# Mutating a nanobody against a bL12 C-terminal domain protein

Target sequence: MAMAMPAKGMSPGTTSASSAPPTETAPPVEKKEKTEFEVKLESFTPEGKIKVIKEVRSITNLGLKEAKELVEKAPIVVKSNVPKADAEAMKKQLEAAGAKVALE

Starting nanobody sequence: EVQLVESGGGLVQPGGSLTLSCAASGFTFSKYVMAWYRQAPGKKRELVAGIFHEGITVYMDSVKGRFTISRDNAKNSVYLQMNSLRAEDTAVYYCATLDDSISNGPYVWGQGTLVTVSS

Folding the sequences together gives this model.
Amino acid sequence: MAMAMPAKGMSPGTTSASSAPPTETAPPVEKKEKTEFEVKLESFTPEGKIKVIKEVRSITNLGLKEAKELVEKAPIVVKSNVPKADAEAMKKQLEAAGAKVALE
Amino acid sequence: EVQLVESGGGLVQPGGSLTLSCAASGFTFSKYVMAWYRQAPGKKRELVAGIFHEGITVYMDSVKGRFTISRDNAKNSVYLQMNSLRAEDTAVYYCATLDDSISNGPYVWGQGTLVTVSS
């Protein structure tokens, strides 16, 4: 039993005289570690295709030709690794143009 | 103020051809997306074709290979050449434009021109 215990046994645990609970309010959101999302374009309305292409170009910073091709391949992920707040804004932006969008 | 005036609609037999024209006024035509939409009775309005100021075109699948959109910036005009017309192409066709620089900006619409494809 090698308890080579520390030569510094004099940490006097400075004790506050008041009742100080441990600070541990670790948030119970451990299972919600998803902080980045994929913005998936699922479909779009027949009347909204031009607006959806415009918004995808804005969101992705792709050229117009690439944005058009991306939209025409739906259902497709148009952007990955998007923070939650930004992904929700992009979803709203695309939905206003006539798209159906999933965040995954 | 952008204004759009369509012309060229009419009655045509299946398999026939027709050219729609849209004269635009109101400035800076070369910076707008130009489009043709159509609406048949009882149906939602749908995009037929669009052309961005960069020259990139968009078509609905059912008209690809039959319809061609083009623009003439010097005349502030956009055209839709419609070939191999079918009965399902019968609709009111609207010229429409959108400022390409504004996110989710509003369309400006023309009054529409009727195309009827019937024997």
């Amino acid at each position: 039993m090698a308890m080579a215990m520390p030569a510094k046994g004099m940490s006097p645990g400075t004790t506050s005289a008041s009742s100080a609970p441990p600070t541990e309010t670790a948030p119970p959101v451990e299972k919600k570690e998803k902080t980045e999302f994929e913005v998936k374009l699922e479909s779009f309305t027949p009347e909204g295709k031009i607006k959806v292409i415009k918004e995808v170009r804005s969101i992705t910073n792709l050229g117009l030709k690439e944005a058009k091709e991306l939209v025409e391949k739906a259902p497709i992920v148009v952007k990955s690794n998007v923070p939650k707040a930004d992904a929700e804004a992009m979803k709203k932006q695309l939905e206003a143009a006539g798209a159906k969008v999933a965040l995954e | 103020e952008v204004q759009l005036v369509e012309s060229g609609g009419g009655l045509v037999q299946p398999g026939g051809s027709l050219t729609l024209s849209c004269a635009a006024s109101g400035f800076t035509f070369s910076k707008y997306v130009m489009a043709w939409y159509r609406q048949a009775p009882g149906k939602k309005r749908e995009l037929v074709a669009g052309i961005f100021h960069e020259g990139i075109t968009v078509y609905m699948d059912s008209v690809k290979g039959r319809f061609t959109i083009s623009r003439d910036n010097a005349k502030n005009s956009v055209y839709l050449q419609m070939n191999s017309l079918r009965a399902e192409d019968t609709a009111v066709y609207y010229c429409a434009t959108l400022d390409d620089s504004i996110s989710n900006g509003p369309y400006v619409w023309g009054q529409g021109t009727l195309v009827t494809v019937s024997s």

The target is a eukaryotic protein containing the C-terminal domain of large ribosomal subunit protein bL12. The site is mostly helical and rich in basic residues: target K49, K51, K54, R57, K65 and K68 accompany the hydrophobic I50, I53 and L64 and the acidic E55. The nanobody meets this surface mainly through CDR2 and CDR3, while its framework reaches a target loop at P46 and E47. Numbering is sequential along each chain, with no antibody scheme applied.

All structures and binding outcomes here come from computation, and none has been measured. Each trial makes one mutation in the reference, meaning the best design so far.

## 1. I56→Q

Binder I56, in CDR2, rests against target L64 and K65. With glutamine in its place, predicted binding is reduced. Q56 reaches the same two residues, while elsewhere binder N104 gains a hydrogen bond to target K51 and binder F52 leaves target K54. A polar amide is probably a poorer partner for leucine and the hydrocarbon stem of lysine.

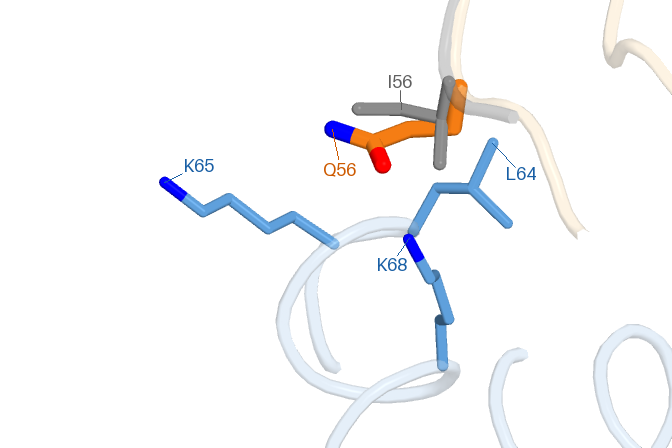
I56→Q beside target L64, K65 and K68, with the old side chain in gray, the new one in orange and target residues in blue. These views use one predicted model apiece and draw its polar contacts as dashes; some don't hold up in repeat predictions, and the text doesn't count them.

## 2. Y107→R

The ring of binder Y107, in CDR3, lies against target K51. The predicted effect of arginine is strongly negative. The variant cannot be placed on the target with confidence, so there are no new contacts to read. Replacing a ring with a positive charge next to a lysine plausibly costs packing and adds repulsion.

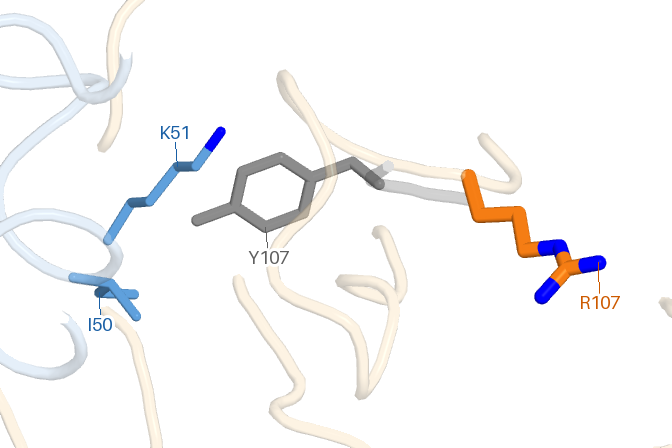
Y107→R with target I50 and K51.

## 3. V58→L

In CDR2, binder V58 sits among target K49, I53 and K68. The leucine variant is expected to be a weaker binder. L58 touches target I50 and K68, and its neighbours T57 and Y59 lose their backbone hydrogen bonds to target K68 and K49, respectively. The longer side chain seems to push this stretch of CDR2 out of position.

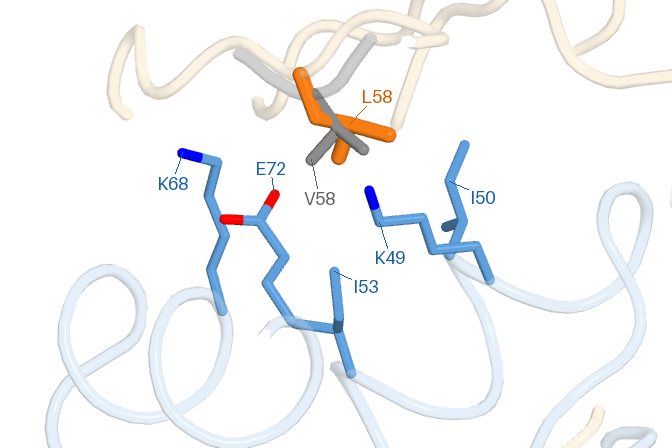
V58→L among target K49, I50, I53, K68 and E72.

## 4. Y107→N

A small amide replaces the ring of binder Y107, which leans on target K51. Predicted binding is greatly reduced. N107 finds no lasting partner. Binder L98 gains contact with target I50, but binder D100 and I102 lose their backbone hydrogen bonds to target K54, and D100 loses its salt bridge to target R57. This suggests that the ring also helps position the rest of CDR3.

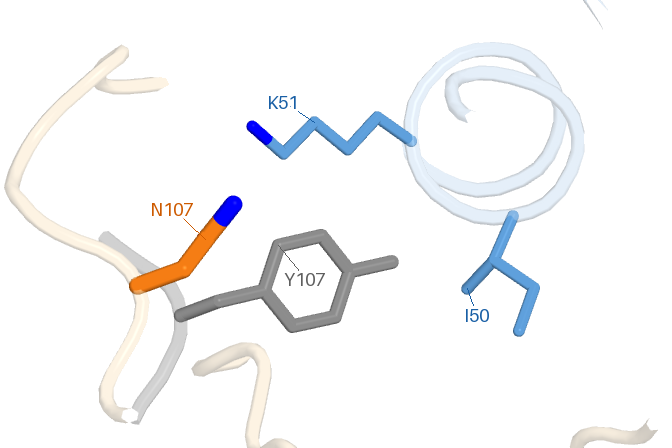
Y107→N near target I50 and K51.

## 5. Y59→A

Binder Y59, in CDR2, forms a backbone hydrogen bond with target K49. Trimming it to alanine is predicted to diminish binding. A59 only grazes that lysine, and the salt bridge from binder D100 to target R57 disappears. Although the original bond uses the backbone, the tyrosine side chain may be what holds that backbone in place.

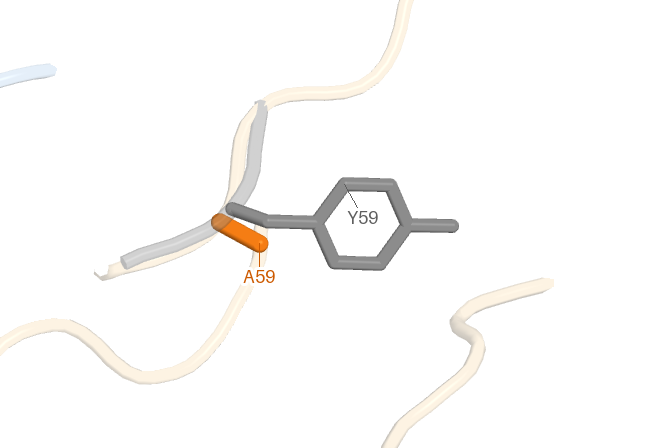
Y59→A, with no target residue near enough to draw.

## 6. L98→E

Binder L98, in CDR3, lies against target K51 and K54. The glutamate variant is inferior by the score. E98 forms a salt bridge with target K54, but binder D100 loses its own bridge to that lysine, and binder V58 parts from target K49. The new acid apparently competes for a charge that already has a partner, while giving up hydrophobic packing.

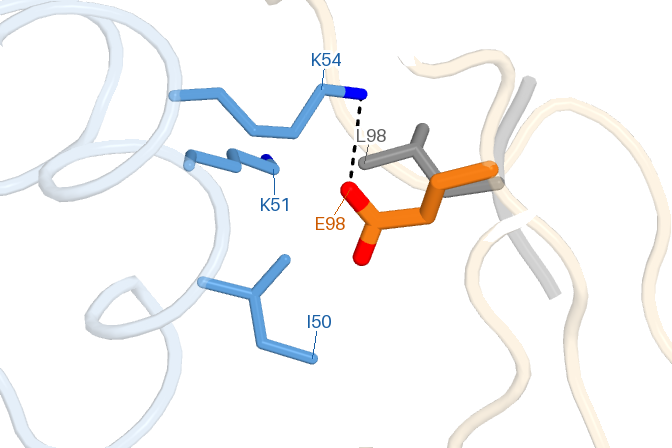
L98→E with target I50, K51 and K54.

## 7. Y107→F

This mutation removes the hydroxyl from binder Y107, the residue resting on target K51. Predicted binding is essentially unchanged, and the starting design remains the reference. F107 touches target I50 as well as K51. Elsewhere, binder F52 and V58 lose packing with target K54 and I53, respectively, and binder D99 loses its backbone hydrogen bond to target K54. The ring appears to matter more than the hydroxyl.

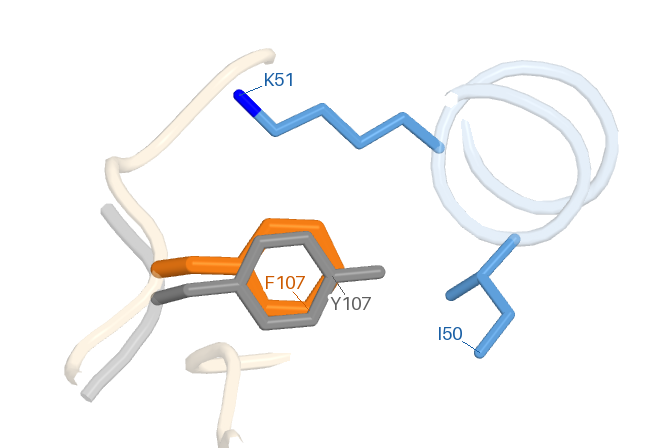
Y107→F alongside target I50 and K51.

## 8. Y107→W

Binder Y107, in contact with target K51, is exchanged for the larger tryptophan. Predicted binding is improved, and this variant becomes the reference. W107 settles against target I50. Binder N104 gains a hydrogen bond to target K51, while binder D99 loses its backbone bond to target K54. The broad indole probably covers the hydrophobic isoleucine well. The N104 bond is a less likely explanation by itself, since it also appears with I56→Q.

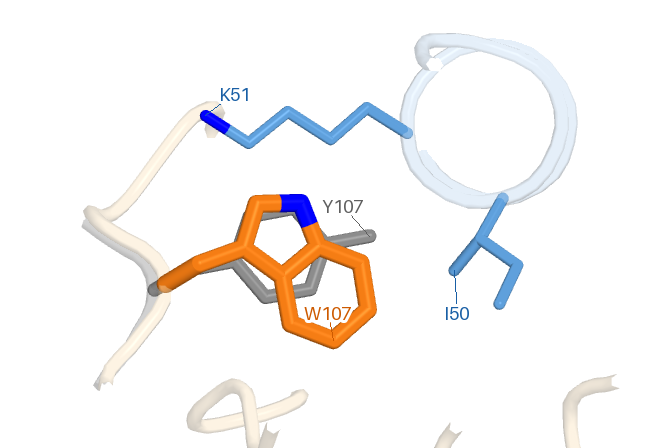
Y107→W next to target I50 and K51.

## 9. D99→P

In the reference, which now carries W107, CDR3 residue D99 only brushes target K54. Proline here has a negative predicted effect. P99 restores the backbone hydrogen bond to that lysine, and binder W107 adds contact with target K51. However, binder V58 leaves target I53, and binder N104 loses its backbone bond to target E55. Proline's rigidity may secure one part of the loop at the expense of another.

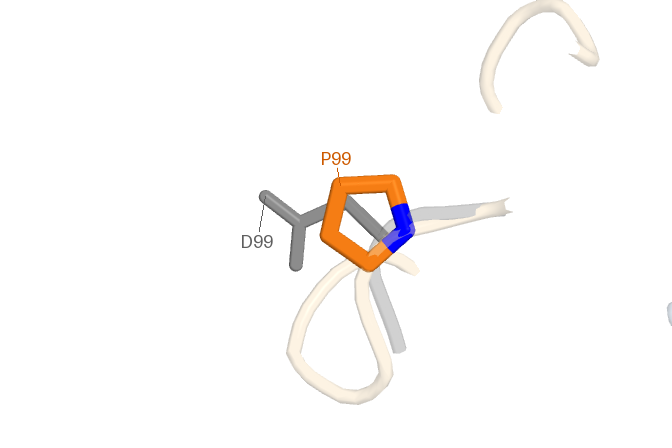
D99→P, with no target residue within drawing range.

## 10. V33→Y

Binder V33, in CDR1, touches target I50. With tyrosine, the nanobody is expected to be a much weaker binder. Y33 reaches target I50 and K54, and binder W107 picks up target K51. Meanwhile, binder V58 loses target I53, binder Y59 loses its backbone bond to target K49, and binder K64 moves away from that same lysine. The bulky ring likely displaces the CDR2 side of the interface, outweighing both the added contacts and the separation of like charges.

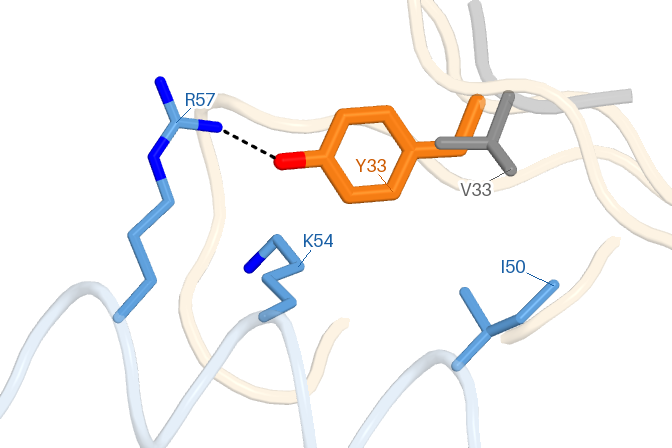
V33→Y with target I50, K54 and R57.

## 11. G105→D

Binder G105, in CDR3, makes a backbone hydrogen bond to target K51. Aspartate is predicted to diminish binding sharply. No reliable arrangement of the complex emerges, so contacts cannot explain the result. Even with a lysine nearby to attract an acid, the loop may need glycine's small size or backbone freedom.

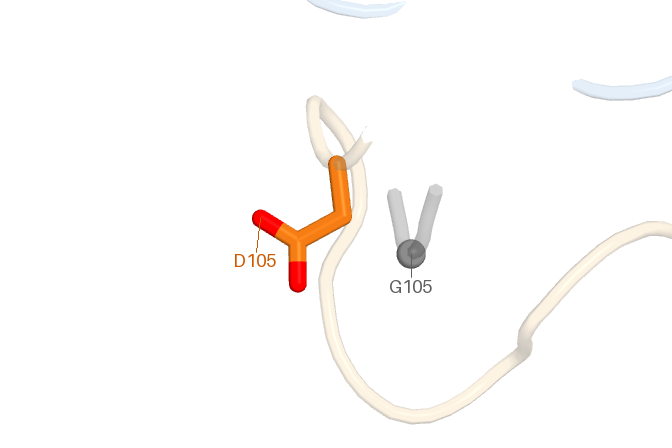
G105→D overlaid on the reference pose, with no target residue close enough to show.

## 12. I56→P

Proline replaces binder I56, which contacts target L64 and K65. The variant is inferior to the reference by the score. P56 keeps only the leucine contact, and binder V58 loses touch with target I53. Together with the glutamine result, this suggests a preference for a nonpolar side chain with isoleucine's reach.

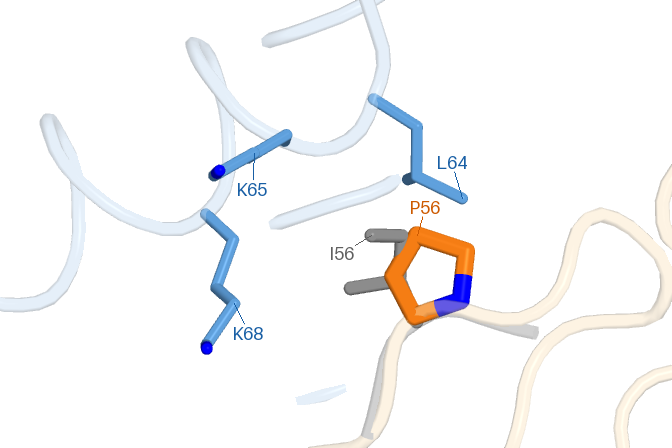
I56→P near target L64, K65 and K68.

## 13. W107→E

Binder W107, lying on target I50, becomes glutamate. The predicted effect is strongly negative, and the complex has no dependable modelled structure. Arginine, asparagine and glutamate all fare badly here, so the missing aromatic surface is a likelier cause than the sign of any charge.

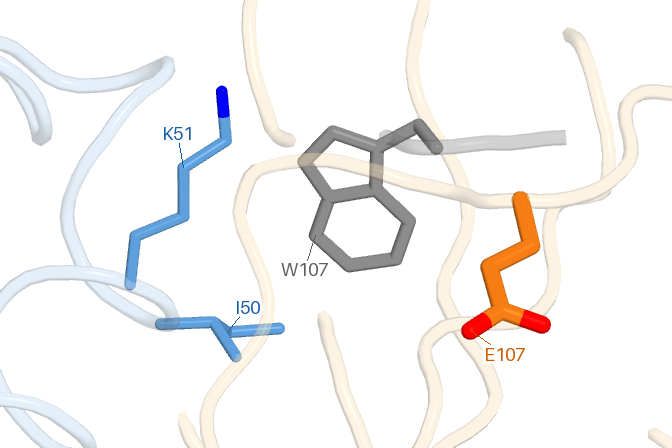
W107→E beside target I50 and K51.

## 14. N104→F

Binder N104, in CDR3, hydrogen-bonds to target K51 and has a backbone bond to target E55. Predicted binding is reduced with phenylalanine. F104 rests against target E55, Q93 and A96 but makes neither bond. Packing on this largely polar patch apparently does not repay their loss.

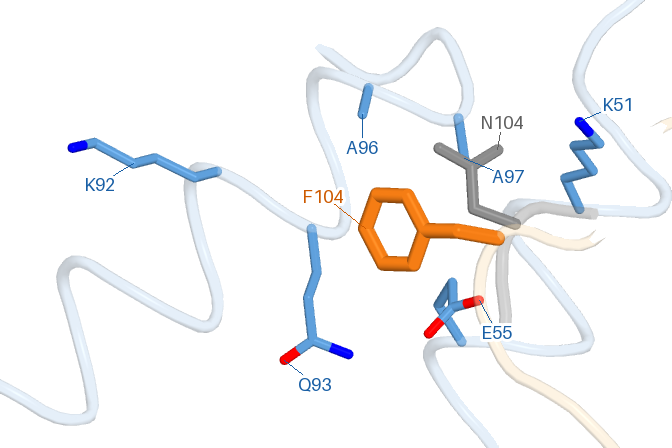
N104→F among target K51, E55, K92, Q93, A96 and A97.

## 15. D100→R

Binder D100, in CDR3, forms salt bridges with target K54 and R57, plus a backbone hydrogen bond to that lysine. Reversing its charge is expected to give a weaker binder. R100 has no stable contact with the target, and binder N104 loses its bonds to target K51 and E55. Repulsion from the two basic residues probably unsettles the loop.

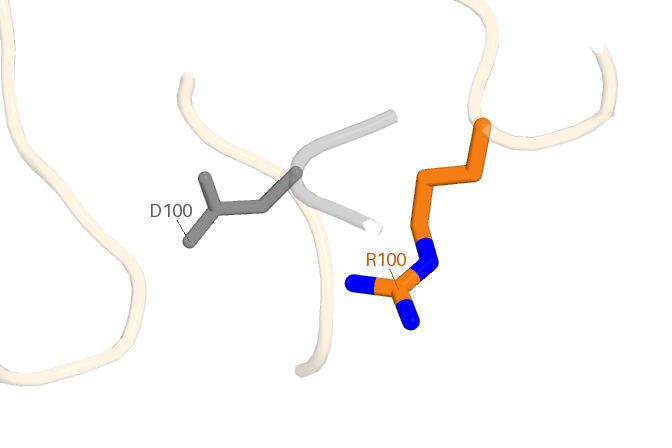
D100→R with the earlier binder overlaid on the new pose and no target residue near enough to draw.

## 16. G50→F

Binder G50, in CDR2, has only marginal contact with target I50. The phenylalanine variant is far inferior by the score. Its placement on the target is too uncertain to assign contacts. One possibility is that glycine leaves room for the target's isoleucine, and a large ring takes that room away.

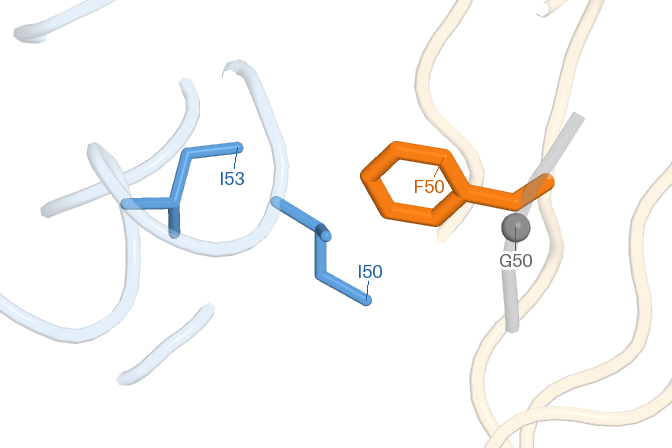
G50→F with target I50 and I53.

## 17. F52→S

In the reference, CDR2 residue F52 nestles against target I50, I53 and L64. Serine leaves predicted binding greatly reduced, with no trustworthy pose to inspect. A small polar side chain presumably cannot cover these three hydrophobic residues as the phenyl ring does.

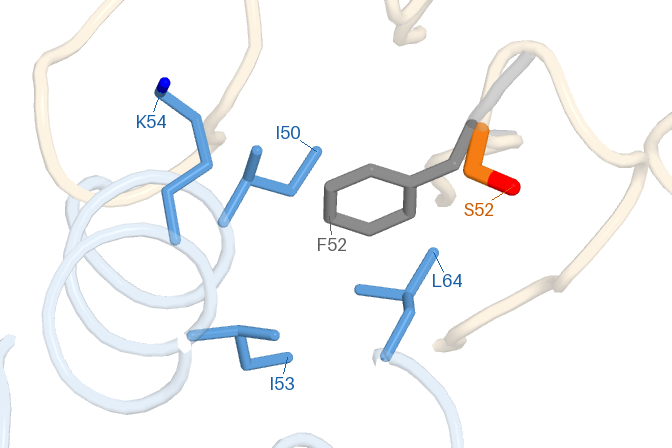
F52→S overlaid on the reference pose, with target I50, I53, K54 and L64.

## 18. S103→R

Binder S103, in CDR3, hydrogen-bonds to target E55. Arginine is predicted to boost binding, and R103 joins W107 in the reference. It forms a salt bridge with target E55 and hydrogen bonds with target S58 and Q93, although binder N104 loses its backbone bond to the glutamate. The likely advantage is a long, positive side chain that matches a local acid and reaches further polar partners.

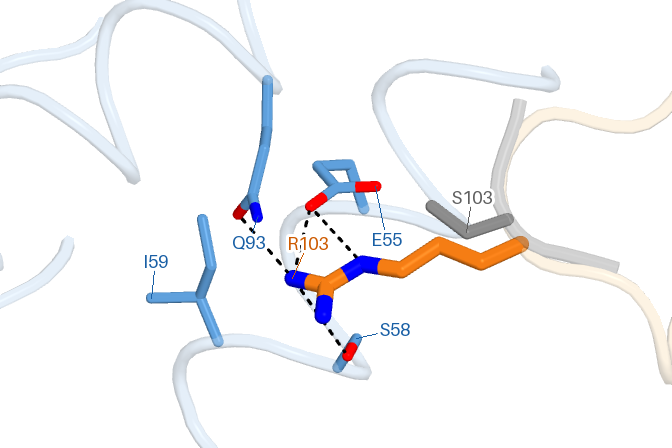
S103→R among target E55, S58, I59 and Q93.

## 19. E54→D

Binder E54, in CDR2, forms a salt bridge with target R57 and leans on target L64. Shortening it to aspartate has a negative predicted effect. D54 loses the bridge and scarcely reaches the leucine. Since the charge is the same, glutamate's extra methylene seems necessary to span the distance.

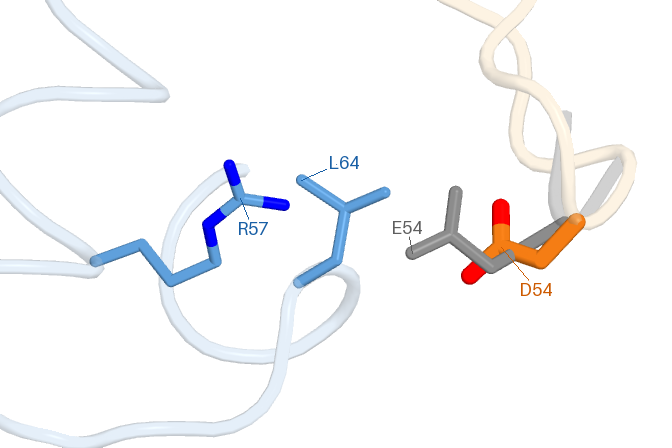
E54→D with target R57 and L64.

## The final design

The best design carries Y107→W and S103→R and is expected to be a stronger binder than the starting nanobody. Its interface is predicted with moderate confidence.

Final sequence: EVQLVESGGGLVQPGGSLTLSCAASGFTFSKYVMAWYRQAPGKKRELVAGIFHEGITVYMDSVKGRFTISRDNAKNSVYLQMNSLRAEDTAVYYCATLDDSIRNGPWVWGQGTLVTVSS

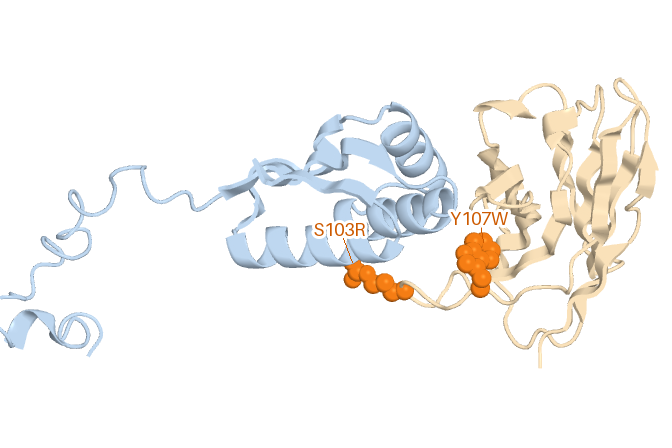
The whole final complex, with the target in pale blue, the binder in pale orange and the side chains that differ from the start as orange spheres.

## What this target wants from a binder

The predictions favor hydrophobic cover for target I50, I53 and L64. Binder positions 52 and 107 supply aromatic rings. At 107, tryptophan is the best residue tried, phenylalanine and tyrosine are about equal, and the nonaromatic polar or charged replacements fall far behind. Nearby, binder I56 and V58 appear to have the right size and shape, and Y59 seems to support a backbone bond to target K49.

The predictions also favor charges placed for specific partners: glutamate at binder 54 to reach target R57, aspartate at binder 100 for target K54 and R57, and arginine at binder 103 for target E55, S58 and Q93. Binder N104 and G105 add hydrogen bonds to target K51. Although the site is basic, acids at binder 98, 105 and 107 all reduce predicted binding.

The other changes to avoid are large rings at binder 33, 50 and 104, proline at 56 and 99, and a shorter acid at 54. Several of these create new contacts while breaking existing ones. The modelled gains come from larger side chains that suit their immediate neighbours and leave most of the CDR2 and CDR3 contacts in place.